# Nanobody design against an HNH domain-containing protein from Microbacteriaceae

Target sequence: MAGRDKSTKARQFRADMKAIWQAINQACGICGQATIDWDAPPNQPDSFELDHIHPLVRRPDLEFEPSNVRPSHHRCNRSRGAGRPMAVVGETSEAW

Starting nanobody, numbered sequentially along the chain: QVQLVESGGGVVQAGGSLRLSCAASGSLSSDDIVAWYRQAPGNVRRLVAAINNSDGSTNYEDSVRGRFTISRDNAENTVSLQMNSLKPEDTAIYYCNVYDIRDGIITLAHSWGQGTQVTVSS

Predicted complex (target, then binder):
């Protein structure tokens, strides 16, 4: 039950924040482009994701703080967390 | 400490009108966003309308579009919600909130006020 209650609170917080960001067409906080598709189903490249500035694993006390969240594209959120191979950072010229 | 005060609620018959006001105890920025939410008994709080004070742009929930109008009163430093053609489904506690958003990050947000009750009888 506690997990379901937290899930309900998390859904409400996400919805409250999404509504205000959508109302002003806020730009993605990662790439800076105002191209979030607010109506897209989840997990599409341009779909909305709520991004915690201080990650939950480090600051669970900030989970529902409006100043600790920003909107992002799904693709930008995913690439932020994936990490980059060192070869990609140093070797793009070889991939011609 | 900034407080938000909602006012203008009351009891009205279906088809009637009410005008709500939102005031902060301190100054409101010309760059803030003001939003009205509502919460019906047993339900979660939902956005109703928002106005971006910087460019005057507005957004509305579909169920109130064409009936509700959010507007800014620069003379009184307040934001109002004109509610026309009220329906019993509009019965709720109405809350406002004010946001300063910079680069997608809320730099200032106010605590929720006590709200103002709107009751629409059939």
């Amino acid at each position: 039950m506690a997990g379901r209650d937290k899930s309900t609170k998390a859904r409400q917080f996400r919805a409250d924040m999404k509504a205000i960001w959508q109302a002003i067409n806020q730009a993605c906080g990662i790439c800076g482009q105002a191209t979030i598709d607010w109506d897209a189903p989840p997990n599409q490249p341009d779909s909305f994701e709520l991004d915690h500035i201080h990650p939950l694993v480090r600051r669970p006390d900030l989970e529902f703080e409006p100043s600790n969240v920003r909107p992002s594209h799904h693709r930008c959120n995913r690439s932020r967390g994936a990490g980059r191979p060192m070869a990609v950072v140093g070797e793009t010229s070889e991939a011609w | 400490q900034v407080q938000l005060v909602e006012s203008g609620g009351g009891v009205v018959q279906a088809g009637g009108s009410l005008r709500l006001s939102c005031a902060a105890s301190g100054s409101l920025s010309s760059d803030d966003i003001v939003a009205w939410y509502r919460q019906a008994p047993g339900n979660v709080r939902r956005l109703v309308a928002a106005i971006n004070n910087s460019d005057g742009s507005t957004n509305y929930e579909d169920s109130v579009r064409g009936r509700f109008t959010i507007s800014r009163d620069n003379a009184e430093n307040t934001v109002s919600l004109q509610m026309n053609s009220l329906k019993p489904e509009d019965t709720a506690i109405y809350y406002c909130n004010v946001y300063d958003i910079r680069d997608g990050i809320i730099t200032l947000a106010h605590s929720w006020g006590q709200g103002t009750q709107v009751t629409v009888s059939s």

All structures and binding changes described here are computed predictions, not laboratory measurements.

## 1. Ile106 to Gln

The starting nanobody is the initial template. Its CDR3 residue Ile106 rests against the target's Met17 and Pro66, and the edit makes it Gln. The variant's predicted affinity falls far behind the template's. No reliable pose emerges, perhaps because an amide cannot reproduce isoleucine's fit on this nonpolar patch.

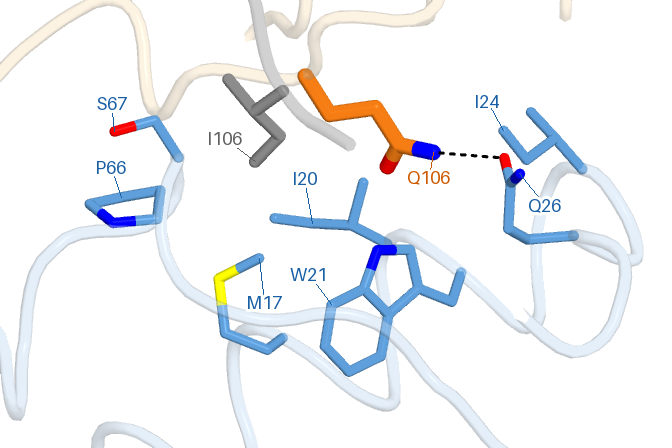
Ile106 to Gln, with the old side chain gray, the new one orange and target residues, including Met17 and Pro66, blue. Here and below, any dashes link polar atoms that lie close in one sampled model; the text goes by what most predictions agree on, which may be fewer bonds.

## 2. Ile106 to Lys

The same isoleucine, lying on target Met17 and Pro66, becomes Lys. This greatly loosens the predicted grip, and the complex cannot be modelled with confidence. A long, charged side chain probably suits this greasy surface poorly.

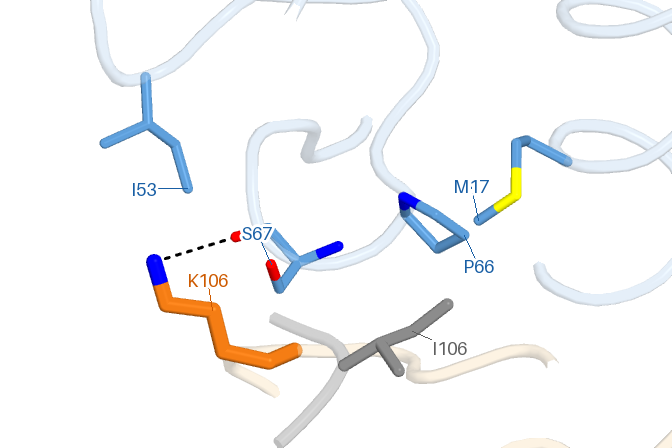
Ile106 to Lys, with target Met17, Ile53, Pro66 and Ser67.

## 3. Ala35 to Phe

Ala35 in CDR1, which grazes target Ile20, becomes Phe. Relative to the template, the predicted interaction is much weaker. No dependable pose results, suggesting too little room for a ring.

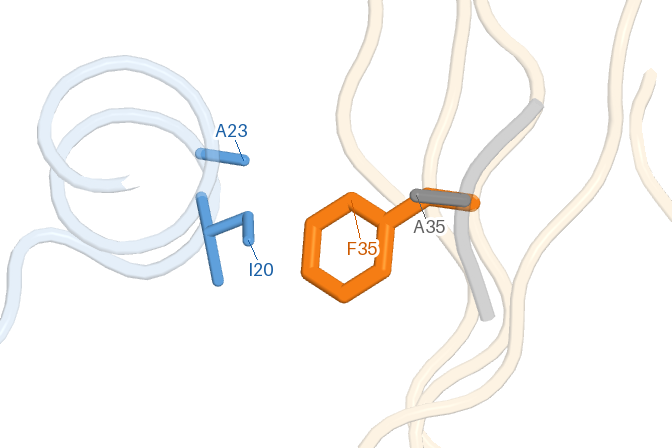
Ala35 to Phe, with target Ile20 and Ala23.

## 4. Ile101 to Leu

Ile101 in CDR3 lightly brushes target Ile24 and Gln26, and is exchanged for Leu. Predicted affinity comes out ahead, and this variant becomes the template.

Leu101 makes no lasting contact itself, but the pose shifts. Binder Ile105 moves from target Ile53 to Gln26, while binder Ile106 leaves Met17 and Pro66 for Ile20 and Ile24. The benefit is probably indirect, through a reseated loop.

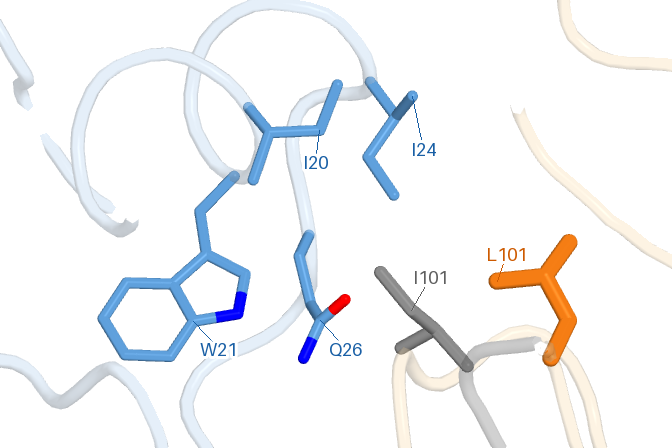
Ile101 to Leu, with target Ile20, Trp21, Ile24 and Gln26.

## 5. Asp31 to Asn

Asp31 in CDR1 has no persistent target contact, and the edit to Asn removes its charge. The modelled grip loosens. Asn31 also stays clear of the target. Binder Trp112 gains a hydrogen bond to target Asp16, but Tyr37, Ile105 and Ile106 lose packing on target Asp16, Gln26 and Ile24, respectively. No direct contact explains these changes.

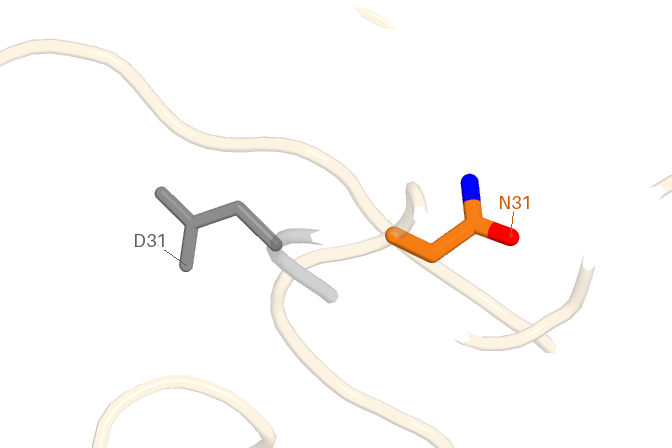
Asp31 to Asn, with the old binder laid onto the new pose and no target residue in range.

## 6. Ile106 to Leu

Binder Ile106 now packs against target Ile20, Trp21 and Ile24, and its backbone hydrogen-bonds to Gln26. Changing it to Leu makes the predicted interaction far weaker.

In a shifted pose, Leu106 meets target Met17, Ile20 and Trp21 and forms a backbone hydrogen bond with Ser67. Framework contacts around target Gln12 and Asp16 also rearrange. Since Gln, Lys and Leu all fare badly, isoleucine's β-branched shape seems to matter beyond its hydrophobicity.

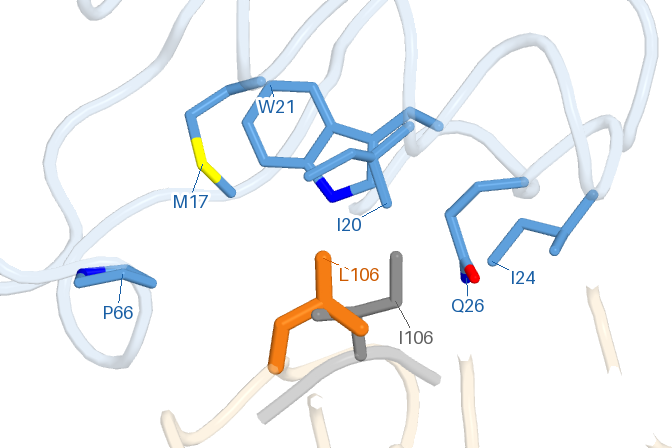
Ile106 to Leu, with target Met17, Ile20, Trp21, Ile24, Gln26 and Pro66.

## 7. Ala109 to Leu

Ala109 in CDR3, which sits against target Pro66, becomes Leu. Computed affinity lands well behind the template's. Leu109 holds no steady contact and the pose moves, bringing binder Leu101 onto target Ile24 and taking binder Ile105 off Gln26. The extra bulk probably disrupts a close approach to Pro66.

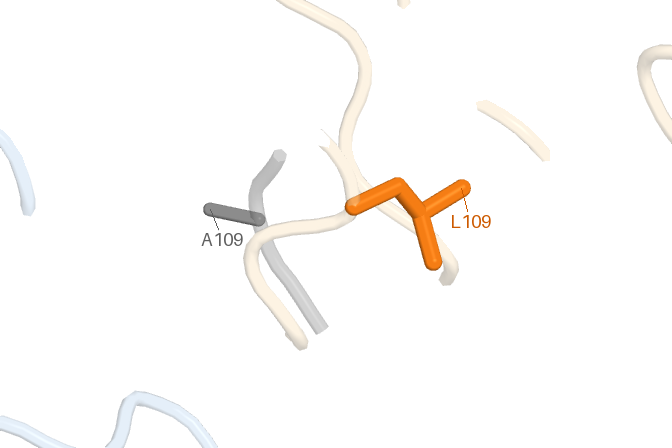
Ala109 to Leu, with the old binder laid onto the new pose and no target residue in range.

## 8. Ala109 to Met

Binder Ala109, still against target Pro66, becomes Met. Grafting this edit onto the template loosens its predicted grip. Met109 only skims target Met17 and Pro66, and binder Ile105 again loses Gln26. Methionine's flexibility may explain why its bulk costs less than leucine's.

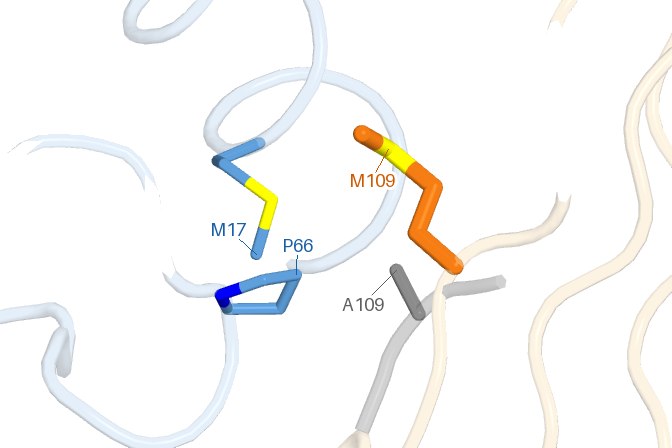
Ala109 to Met, with target Met17 and Pro66.

## 9. Gly104 to Leu

Gly104 in CDR3 makes glancing contact with target Gln26 and is replaced by Leu. The interaction is predicted to be much weaker, with no trustworthy pose. The loop may need glycine's small size or its unusual backbone angles.

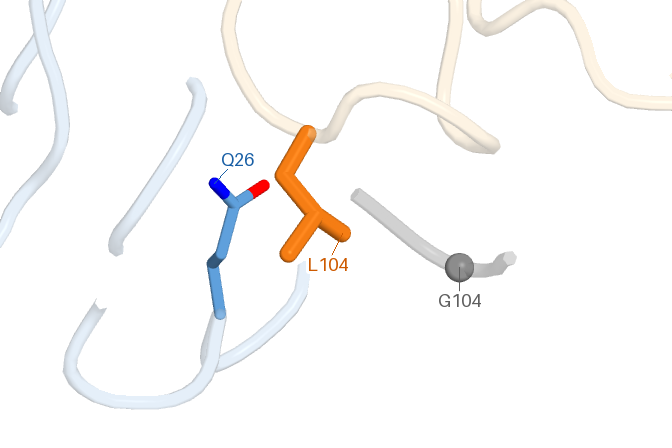
Gly104 to Leu, laid onto the template's pose beside target Gln26.

## 10. Leu108 to Arg

Leu108 in CDR3, in marginal contact with target Pro66, becomes Arg. The variant's predicted affinity exceeds the template's, and the edit is carried forward. Arg108 has no stable target partner, so contacts do not explain the gain. A charged side chain may simply suit a solvent-facing position.

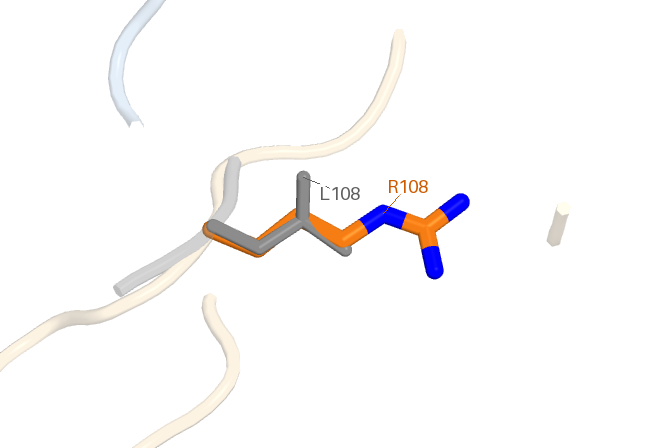
Leu108 to Arg, with no target residue close enough to draw.

## 11. Leu101 to Pro

Binder Leu101, just within reach of target Ile24, becomes Pro. The modelled grip loosens sharply. Pro101 makes no steady contact, binder Ile105 and Ile106 lose their links to target Gln26, and binder Tyr37 stops packing on Asp16. Position 101 again appears to act through the loop's shape, which proline may distort.

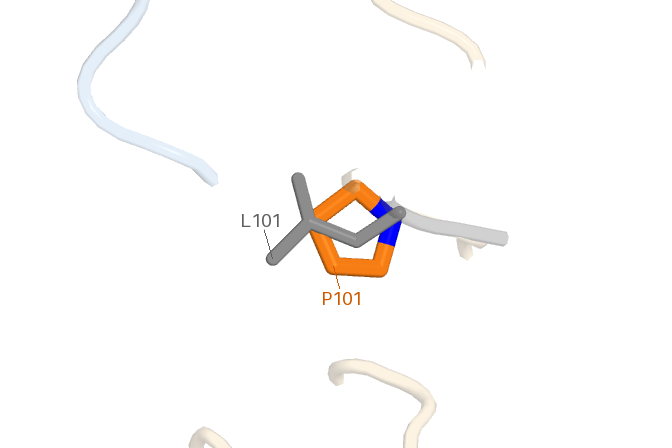
Leu101 to Pro, with the old binder laid onto the new pose and no target residue in range.

## 12. Gly104 to Pro

Binder Gly104, here grazing target Ile24 and Gln26, becomes Pro. Relative to the template, the computed interaction is far weaker. As with Leu, no convincing pose forms, consistent with a turn that needs glycine's freedom.

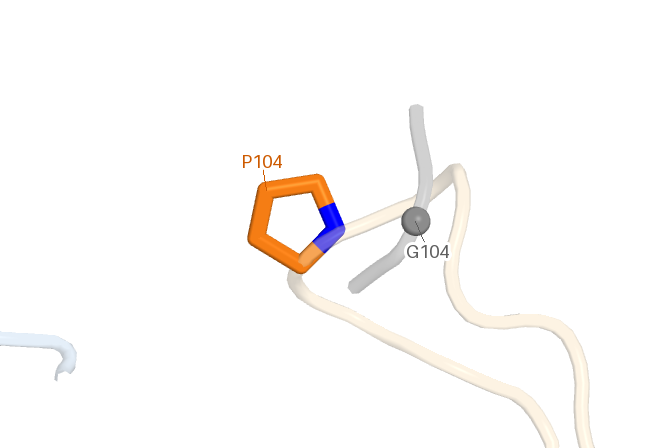
Gly104 to Pro, laid onto the template's pose with no target residue in range.

## 13. Ile105 to Pro

Ile105 in CDR3 leans on target Gln26, and the edit makes it Pro. Predicted affinity comes out far behind, and the binder's placement is uncertain. Proline restricts the backbone and lacks an amide hydrogen, either of which could upset this turn.

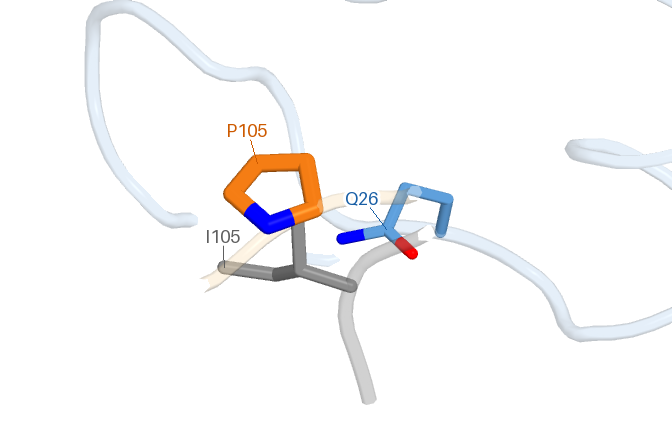
Ile105 to Pro, with target Gln26.

## 14. Tyr99 to Asp

Tyr99 in CDR3, which covers target Ile20, becomes Asp. The edit severely loosens the predicted grip and leaves no credible pose. A short carboxylate probably cannot replace an aromatic ring against this hydrophobic helix residue.

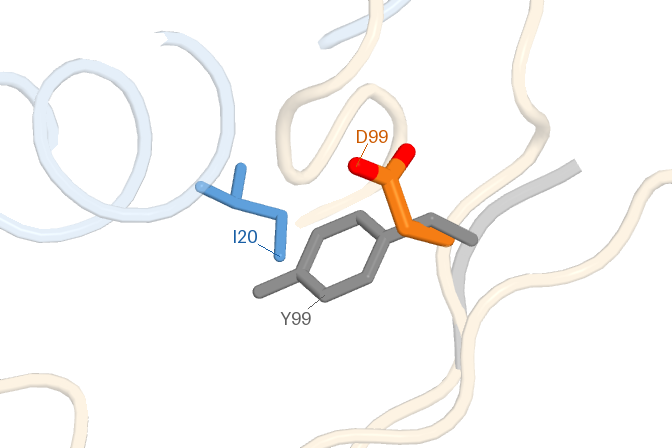
Tyr99 to Asp, laid onto the template's pose beside target Ile20.

## 15. Ala35 to Val

Binder Ala35, at the fringe of target Ile20, becomes Val. This makes the predicted interaction weaker. Val35 has no consistent contact, and the pose shifts. Binder Tyr37, Val44 and Leu101 gain packing, but Ile105 loses target Gln26 and Ile106 loses target Ile20 and Trp21. Together with Phe, this suggests a cost that grows with side-chain size.

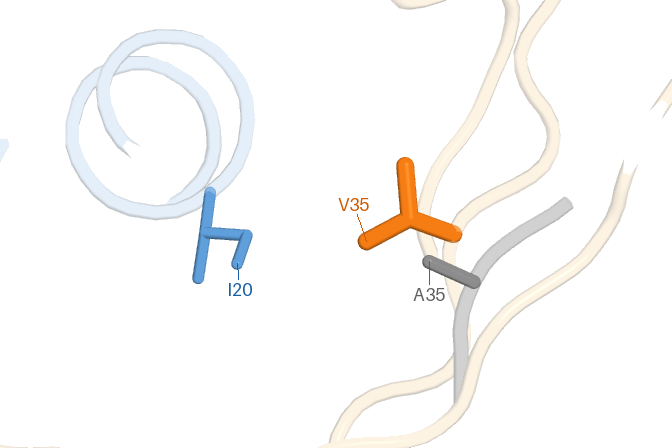
Ala35 to Val, with target Ile20.

## 16. Ala109 to Phe

Binder Ala109, resting on target Pro66, becomes Phe. Expected affinity drops far below the template's. The ring does pack against target Met17 and Pro66, so added contact is evidently not enough. All three replacements suggest that this position favors a small residue.

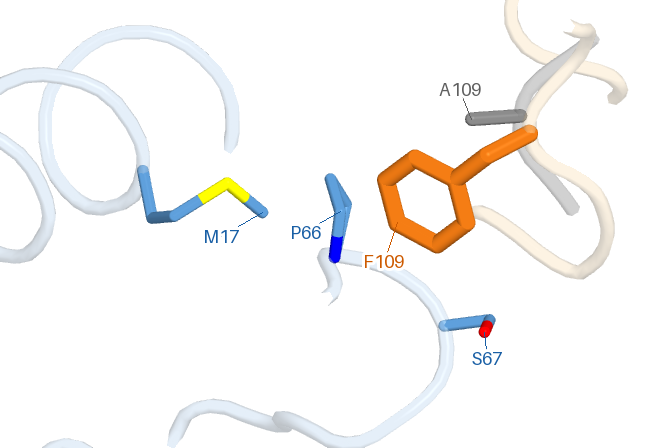
Ala109 to Phe, with the old binder laid onto the new pose beside target Met17, Pro66 and Ser67.

## 17. Ile105 to Asn

Binder Ile105, against target Gln26, becomes Asn. The edit improves the predicted grip and is kept.

Asn105 retains the Gln26 packing and adds a hydrogen bond to the backbone of target Ala27, so a small amide appears to suit this polar loop. The pose also shifts, and binder Val44 settles on target Thr8, Lys9 and Gln12. Binder Tyr37 loses its hydrogen bond to the target's Asp16 backbone, while binder Arg45 gives up its Asp16 salt bridge and Gln12 packing.

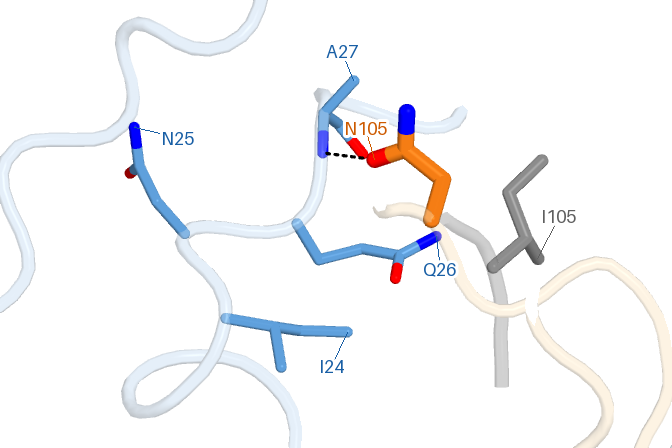
Ile105 to Asn, with target Ile24, Asn25, Gln26 and Ala27.

## What the predictions favor

The best design combines Ile101 to Leu, Leu108 to Arg and Ile105 to Asn. It is predicted to bind far better than the starting nanobody, with a confidently modelled interface.

Final sequence: QVQLVESGGGVVQAGGSLRLSCAASGSLSSDDIVAWYRQAPGNVRRLVAAINNSDGSTNYEDSVRGRFTISRDNAENTVSLQMNSLKPEDTAIYYCNVYDLRDGNITRAHSWGQGTQVTVSS

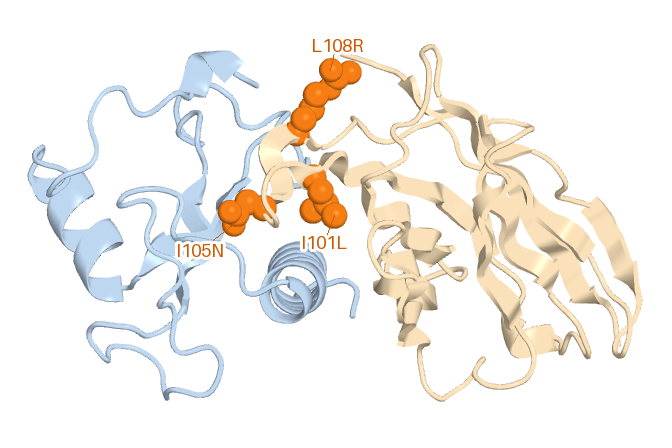
The final complex, with the target pale blue, the binder pale orange and the changed side chains as orange spheres.

The predictions favor nonpolar cover for the target's helical Ile20 and Ile24, supplied by binder Ile33, Leu47, Tyr99 and Ile106. The adjoining target loop favors hydrogen bonds, from binder Asn105 to the Ala27 backbone and from the binder's Ile106 backbone to Gln26. Target Pro66 is met by binder Tyr99, Ala109 and Trp112, the last also hydrogen-bonding to the target's Phe64 backbone. Framework residues Tyr37, Val44, Arg46 and Leu47, none of them varied, hold the target helix from Thr8 to Asp16.

Of the binder residues tried, the predictions prefer Ile at 106, Tyr at 99, Gly at 104, Asn at 105 and Ala at 35 and 109. Leu101, Arg108 and Asp31 are favored despite little or no direct contact. They disfavor added bulk at 35, 104 and 109, proline at 101, 104 and 105, Asp at 99, and even the conservative Leu at 106.